The target is an antibiotic biosynthesis monooxygenase from bacteria, and the chain shown may be one domain of a larger protein.

Target sequence: MLVLVVSLKVKSEMRAKFLEAAEDDSTCSVRDEPGCLRFDVVQDQADPNHFFFYEVYRDEAALEAHRKTPHYPRWRQAAEVCLAEPSQVTRSVSVFPRAYR
Starting nanobody, numbered like the target straight along the chain: QVQLVESGGGLVQAGGSLRLSCAASGFTFPIDAMAWYRQAPGKEREWVAAIYLFLGLPKYADSVKGRFTISRDNAKNTVYLQMNSLKPEDTAVYYCYVQTFRDYWGQGTQVTVSA

Predicted complex (target, then binder):
Amino acid sequence: MLVLVVSLKVKSEMRAKFLEAAEDDSTCSVRDEPGCLRFDVVQDQADPNHFFFYEVYRDEAALEAHRKTPHYPRWRQAAEVCLAEPSQVTRSVSVFPRAYR
Amino acid sequence: QVQLVESGGGLVQAGGSLRLSCAASGFTFPIDAMAWYRQAPGKEREWVAAIYLFLGLPKYADSVKGRFTISRDNAKNTVYLQMNSLKPEDTAVYYCYVQTFRDYWGQGTQVTVSA
């Protein structure tokens, strides 16, 4: 599985709008993309404006399909407005669990 | 092959100006953002400026607002940082950063601002 581990720092005043867009992206990706297996949004307990996305895709083609969805432009626009600085993306491969559900 | 080629660093007196360039090539995914970060000796790398490629809005760290301008040339896939009114605290290695579904970093170019 192809995994994106994303670190996101949010403008304090934009946190609510960020969370609306993150919920939209997470919910639509899992619901509407057969190749998106997981899209977790978590908050750093030490910094309420620091978040992580944990995104799991079946393969490279699934990640390309994600970029072409109607909800991806909505996320892109919200990220440009809400992020304090560019997000940091670690591209990974899954090791465990051996099978996703 | 992905390549980020930075240029334009150097030694300048306080109050002076420099223009940094970063030419990006070899990307197989659309670029999401281009940015500059800097790292002074003994300090953590810090964000300086970014330009996002969806709306094209430039963004700046508070410490450089009004003095630095980020811009891009789409035909050459190149990002620039115009640095005016330079201060000794701007002395750092400046890194080009390009984001797709993965982070890409340049090797850095030294900027030294003498009092």
């Amino acid at each position: 599985m192809l995994v994106l581990v994303v670190s996101l720092k949010v403008k304090s005043e934009m946190r609510a709008k960020f969370l609306e867009a993150a919920e939209d992206d997470s919910t639509c990706s899992v619901r509407d993309e057969p190749g998106c297996l997981r899209f977790d949004v978590v908050q750093d307990q030490a910094d309420p404006n620091h978040f992580f996305f944990y995104e799991v895709y079946r393969d490279e083609a699934a990640l390309e399909a994600h970029r072409k969805t109607p909800h991806y432009p909505r996320w892109r626009q919200a990220a440009e407005v809400c992020l304090a600085e560019p997000s940091q993306v670690t591209r990974s491969v899954s090791v465990f669990p051996r099978a996703y559900r | 092959q992905v390549q980020l080629v930075e240029s334009g660093g150097g030694l300048v007196q306080a109050g002076g100006s420099l223009r940094l360039s970063c030419a990006a090539s070899g990307f197989t995914f659309p670029i999401d953002a281009m940015a500059w970060y800097r790292q002074a000796p003994g300090k953590e790398r810090e964000w300086v400026a970014a330009i996002y490629l969806f709306l094209g809005l430039p963004k700046y760290a508070d410490s450089v607002k009004g003095r630095f301008t980020i811009s891009r040339d789409n035909a050459k896939n190149t990002v620039y940082l115009q640095m005016n009114s330079l201060k000794p605290e701007d002395t750092a290695v400046y890194y080009c950063y390009v984001q797709t579904f993965r982070d890409y970093w340049g090797q850095g170019t030294q900027v030294t601002v003498s009092a």

Every structure here is a computed model and every verdict on binding is a prediction drawn from its modelled interface; nothing has been measured.

The first mutant carries two swaps in CDR2, Y52F and L55S, and its reference is the starting nanobody. There, binder Y52 lies against target E80, while L55 touches the same glutamate and also holds it with a backbone H-bond. The complex formed by the target and the binder bearing Y52F and L55S is likely tighter than with the reference, so both swaps are kept. F52 now reaches P86 as well as E80. S55 keeps the backbone H-bond and adds one from its side chain, though the neighboring L57 loses its own backbone H-bond to E80. A plausible reason is that the greasier phenylalanine suits the proline, but the pair alone can't say which swap matters.

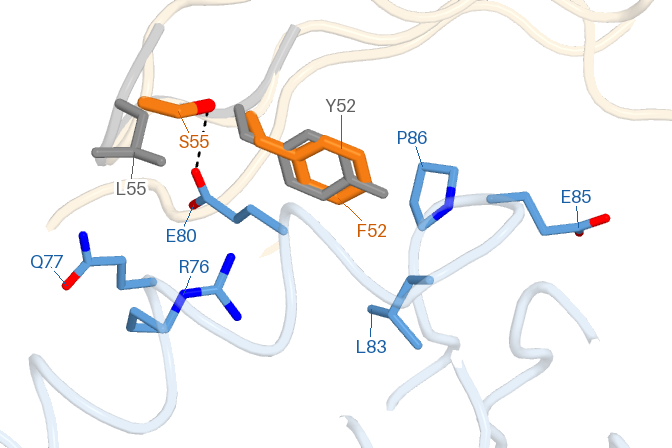
Y52F and L55S beside target residues R76, Q77, E80, L83, E85 and P86, with the old side chains in gray, the new ones in orange and the target in blue. Dashes in these pictures mark polar contacts in a single prediction; only those that persist from model to model count as bonds in the text.

The next mutant takes one of those swaps back: S55L. In the reference, S55 H-bonds to E80 through both its backbone and its side chain. When S55L is introduced into the reference, predicted binding holds steady, and the reference keeps its serine. L55 retains the backbone H-bond and rests against E80, while G56 and L57 gain backbone H-bonds to it. These probably make up for the lost side-chain H-bond. Since serine and leucine come out about even here, the earlier gain more likely comes from Y52F.

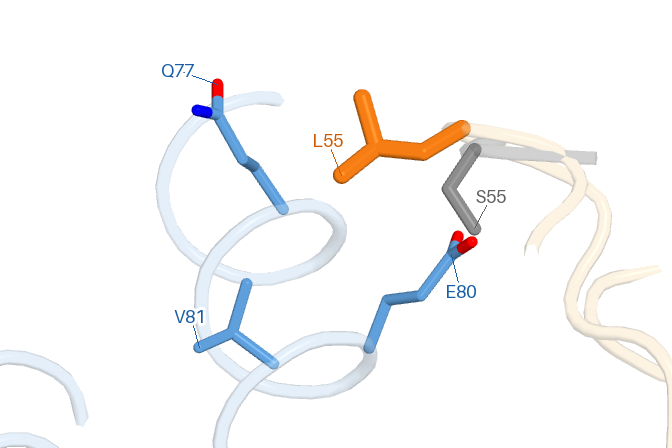
S55L, shown with target residues Q77, E80 and V81.

F101T moves to CDR3. F101 sits against target L4, L63 and R67, a patch that is part greasy and part charged. Bottom line on F101T: improved binding, as predicted, and T101 joins the reference. Threonine gives up L4 but stays against L63 and R67, and it gains an H-bond to R91. Elsewhere, binder D32 picks up an H-bond to Y72, while P30 no longer lies against R67. The likely reason is polarity: threonine can H-bond to an arginine, and phenylalanine's side chain can't.

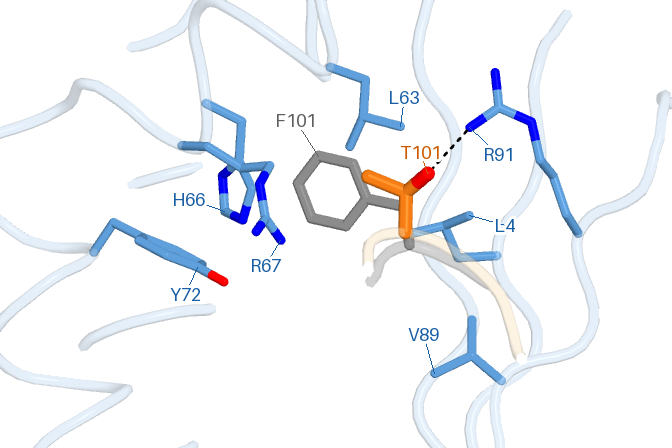
F101T, shown with target residues L4, L63, H66, R67, Y72, V89 and R91.

Two more CDR3 swaps come together, Q99R and T101R. Q99 H-bonds to S87, at both its backbone and its side chain, and touches V89; T101 has the contacts just described. Annotation // Q99R, T101R // probably a much worse binder, by prediction. The reference stands. The model no longer settles on a reliable placement, so there are no new contacts to read. T101 lies among target arginines, so added positive charge probably repels them, but the two swaps can't be separated.

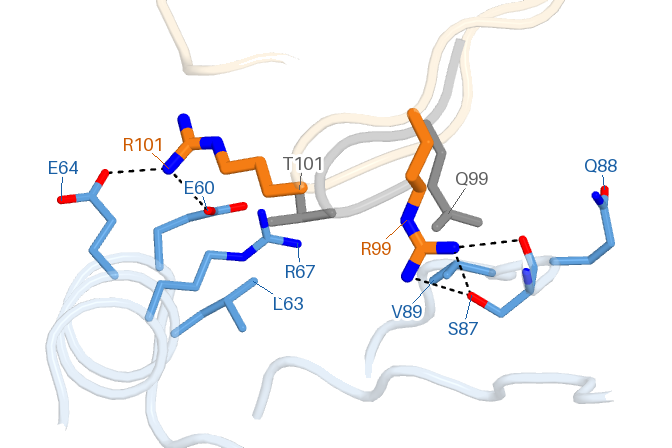
Q99R and T101R, shown with target residues E60, L63, E64, R67, S87, Q88 and V89.

F54Y and K59S both fall in CDR2. F54 covers P73, R76, Q77 and E80 and makes a backbone H-bond to E80. K59 H-bonds to the backbone of E80, V81 and L83, but sits near K11, which has the same charge. The complex formed by the target and the binder bearing F54Y and K59S is likely no different from the reference, which is left unchanged. Y54 keeps most of the aromatic contact and the backbone H-bond, while S59 holds nothing steadily. Losing the lysine's H-bonds may be offset by relief from K11, though the contacts don't settle it.

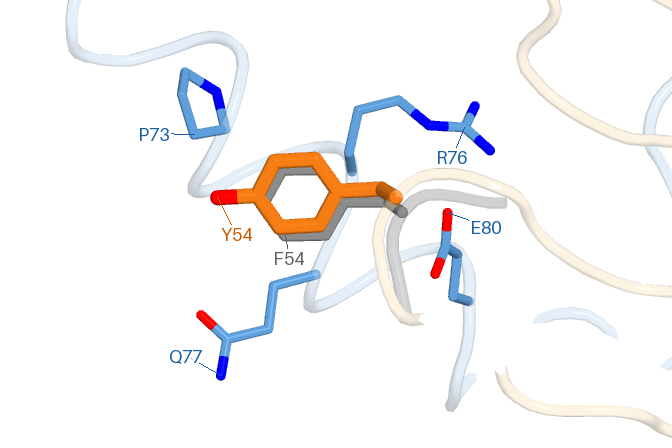
F54Y, shown with target residues P73, R76, Q77 and E80.

D32I, in CDR1, is paired with F52M, in CDR2. D32 forms a salt bridge with R67, H-bonds to Y72 and lies against R76; F52 covers E80 and P86. When D32I and F52M are introduced into the reference, predicted binding declines, and neither is kept. I32 touches only R67, M52 touches E80 but not P86, and binder F29 also loses R67. Isoleucine has no charge to offer the arginines, which probably hurts, but the share owed to each swap is unknown.

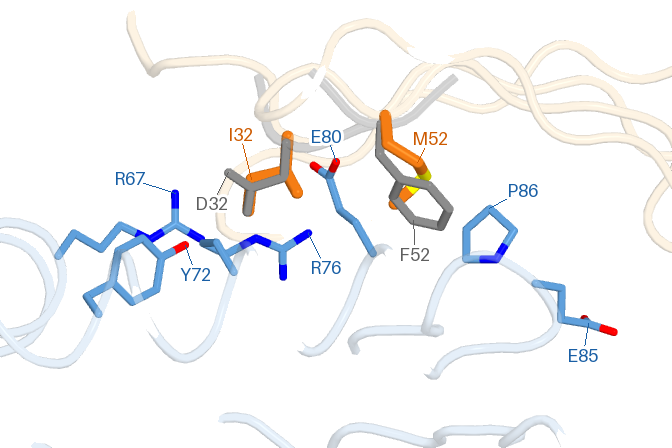
D32I and F52M, shown with target residues R67, Y72, R76, E80, E85 and P86.

F52H tests position 52 by itself, where F52 lies across E80 and P86. Bottom line on F52H: poorer binding, as predicted, so phenylalanine stays. H52 still meets E80 but loses P86, and K59 drops its H-bond to the backbone of L83. Histidine is aromatic but more polar, which probably makes it a weaker partner for the proline.

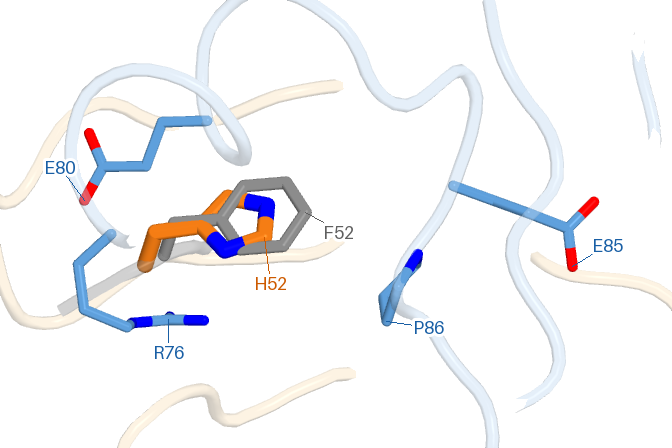
F52H, shown with target residues R76, E80, E85 and P86.

F29I is in CDR1. F29 rests on a helical stretch of the target, touching E60, L63, E64 and R67. Annotation // F29I // probably a neutral change, by prediction. The reference keeps F29. I29 has no steady contact with the target, yet the prediction hardly moves. The contacts don't explain this; they suggest only that F29's broad contact counts for less than it appears to.

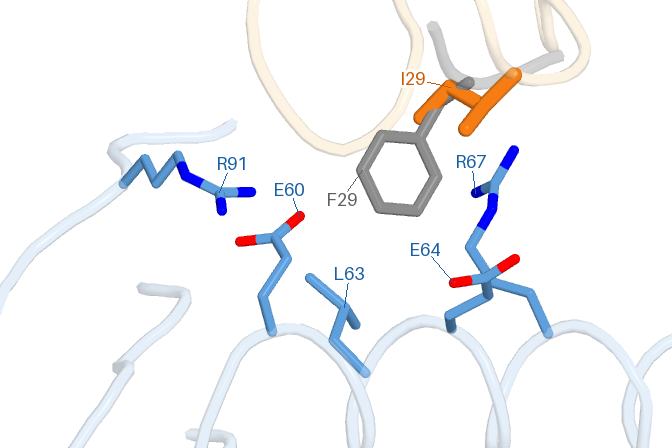
F29I, shown with target residues E60, L63, E64, R67 and R91.

P30V, in CDR1, comes with D103E, in CDR3. P30 makes a backbone H-bond to R67. D103 lies against Q88 and V89, and its side chain H-bonds to the backbone of V89. The complex formed by the target and the binder bearing P30V and D103E is likely no different from the reference, which stays as it is. V30 keeps its backbone H-bond and E103 repeats the contacts of D103, though D32 loses its H-bond to Y72. Glutamate has the same charge as aspartate, which probably explains why so little changes at 103.

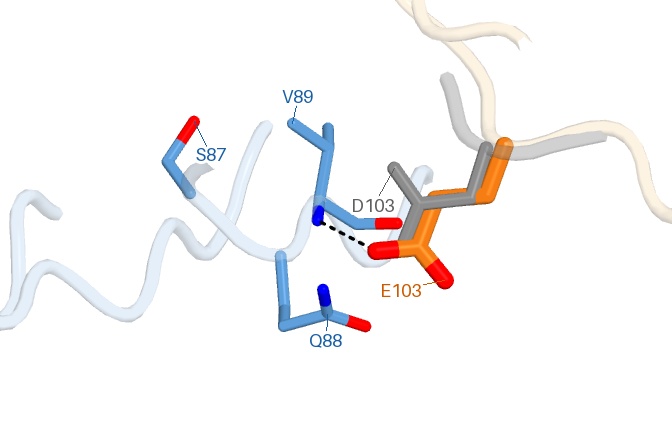
D103E, shown with target residues S87, Q88 and V89.

F52D returns to position 52, again starting from the phenylalanine on E80 and P86. When F52D is introduced into the reference, predicted binding declines sharply, and the swap is dropped. No dependable placement survives in the model. The likely reason is charge: an aspartate here would face E80, which is also negative.

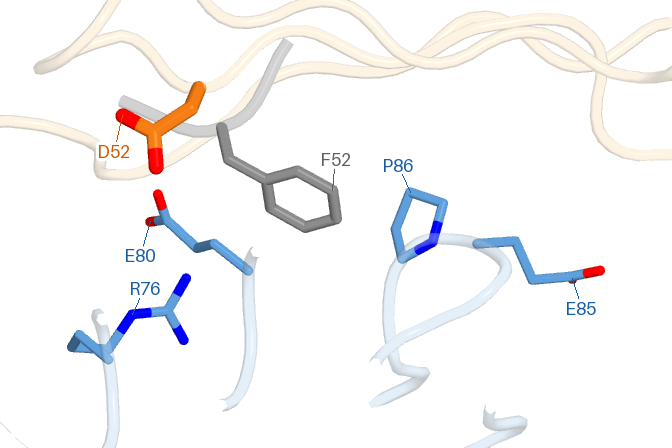
F52D laid onto the pose of the earlier design, with target residues R76, E80, E85 and P86.

L53A trims a CDR2 side chain that only grazes E80. Bottom line on L53A: binding unaffected, as predicted, and the reference keeps its leucine. A53 grazes E80 in the same way. With so little contact to lose, a smaller side chain probably costs nothing.

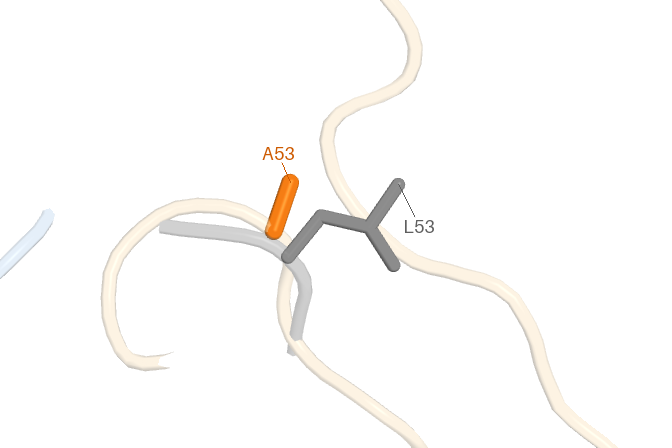
L53A, with no target residue close enough to be drawn.

A35L, in CDR1, is combined with T101K, in CDR3. A35 just brushes P86, while T101 lies against L63 and R67 and H-bonds to R91. Annotation // A35L, T101K // probably a much worse binder, by prediction. Neither swap is kept. Again the model gives no trustworthy placement. Lysine would bring positive charge toward R67 and R91, and leucine adds bulk at 35; either could be to blame.

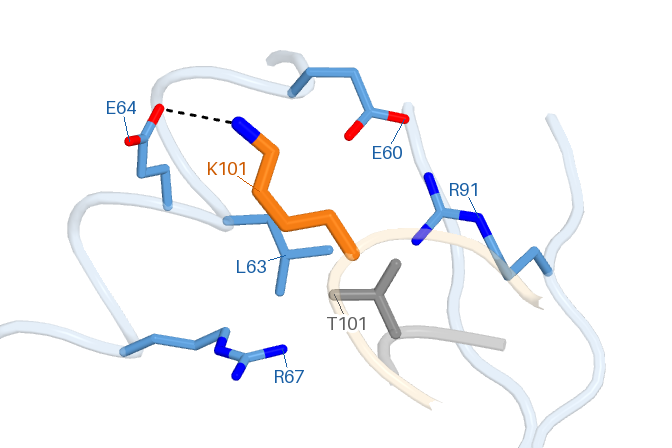
T101K, shown with target residues E60, L63, E64, R67 and R91.

F54T and Y97Q remove an aromatic ring from CDR2 and another from CDR3. F54 spans P73, R76, Q77 and E80, with a backbone H-bond to E80; the side chain of Y97 H-bonds to the backbone of S87. The complex formed by the target and the binder bearing F54T and Y97Q is likely much looser than with the reference, which keeps both rings. T54 only skims E80, Q97 only skims S87, and F29 loses R67. Smaller or non-aromatic side chains probably cover too little here, but the two losses can't be told apart.

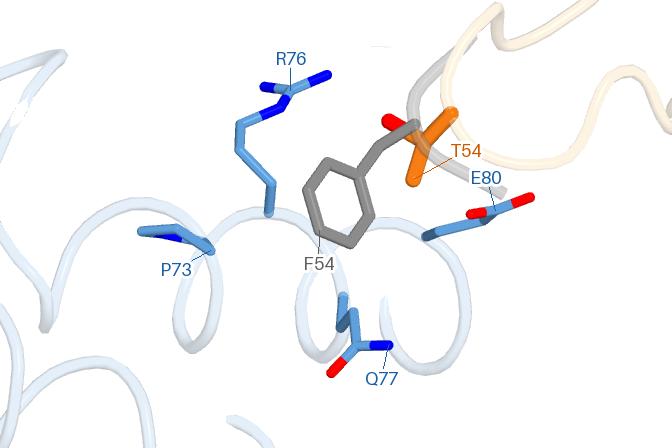
F54T, shown with target residues P73, R76, Q77 and E80.

A35F tests bulk at position 35 alone, where the alanine barely meets P86. When A35F is introduced into the reference, predicted binding falls steeply, and alanine stays. The model finds no reliable placement. The probable reason is size, with no room for a large ring. That makes A35L a plausible contributor to the earlier failure beside T101K, without clearing the lysine.

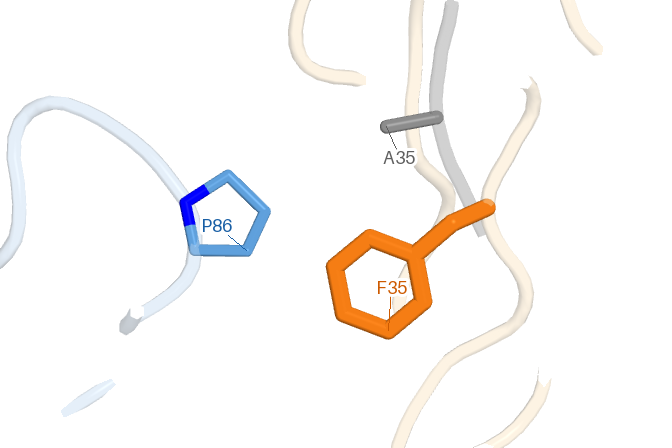
A35F, shown with target residue P86.

D103S revisits CDR3, where D103 touches Q88 and V89 and its side chain H-bonds to the backbone of V89. Bottom line on D103S: improved binding, as predicted, and S103 enters the reference. Serine keeps the side-chain H-bond and adds one between its own backbone and that of V89. Y37 gains an H-bond to E85 and Y97 now touches P86, while D32 loses Y72 and its contact with R76, and F54 loses its backbone H-bond. A small, uncharged side chain that can still H-bond probably fits this strand better.

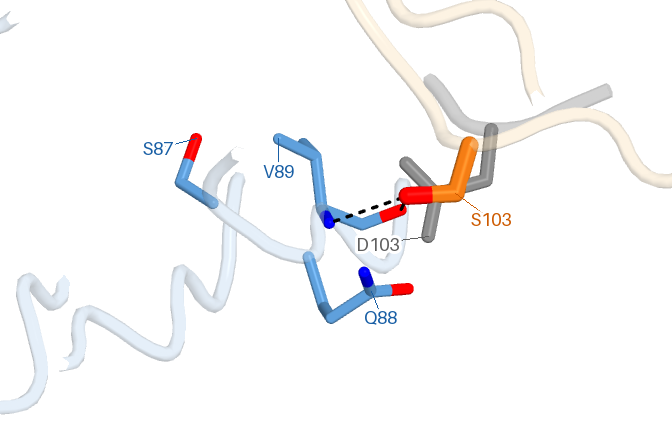
D103S, shown with target residues S87, Q88 and V89.

D32W puts a large aromatic in CDR1 in place of an aspartate that forms salt bridges with R67 and R76. Annotation // D32W // probably a worse binder, by prediction. The reference keeps D32. W32 lies against R76 and A79, but F29 loses E64 and R67, and T101 loses R67. Tryptophan can't replace the negative charge between two arginines, which is the likeliest reason.

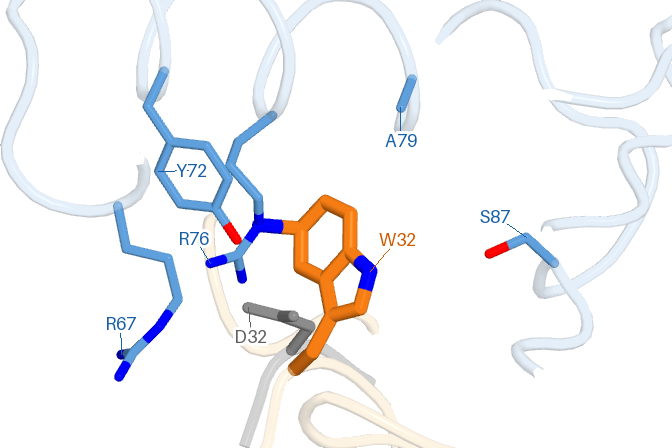
D32W, shown with target residues R67, Y72, R76, A79 and S87.

The best design is therefore the reference after D103S, carrying Y52F, L55S, F101T and D103S, and it is predicted to bind far better than the starting nanobody.

Best design: QVQLVESGGGLVQAGGSLRLSCAASGFTFPIDAMAWYRQAPGKEREWVAAIFLFSGLPKYADSVKGRFTISRDNAKNTVYLQMNSLKPEDTAVYYCYVQTTRSYWGQGTQVTVSA

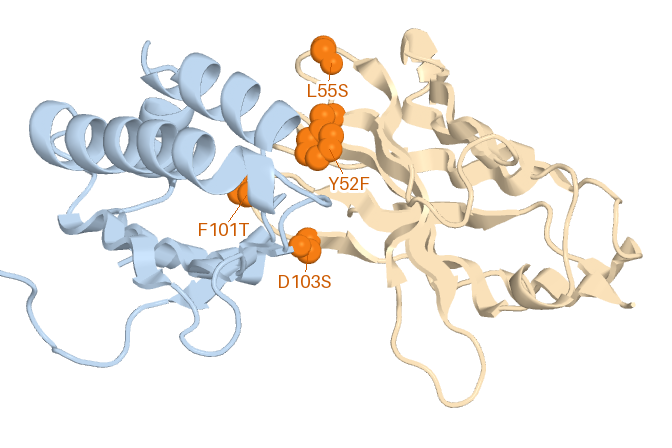
The whole final complex, target in pale blue and binder in pale orange, with the side chains that differ from the start as orange spheres.

What the predictions favor is a binder that matches each patch of this target in kind. Position 52 wants phenylalanine, flat against E80 and P86: histidine does worse, aspartate much worse, and methionine also loses P86, though it was tried only beside D32I. Position 32 wants a negative charge for R67 and R76, which neither isoleucine nor tryptophan supplies. Position 101 favors a small polar side chain that can H-bond to R91; arginine and lysine there are best avoided, although each failed in company. Position 103 favors serine, H-bonded to the backbone of V89, over aspartate, with glutamate seemingly no better than aspartate. Position 54 accepts phenylalanine or tyrosine, and losing the ring there or at 97 looks risky, though those losses were tried only together. Position 35 should stay small. Positions 29, 53 and 55 appear tolerant of the swaps tried, so they are freer places to change for other reasons. Q99, Y37 and W47 also touch the target in the final model, but no swap tests any of them alone, so their worth remains open.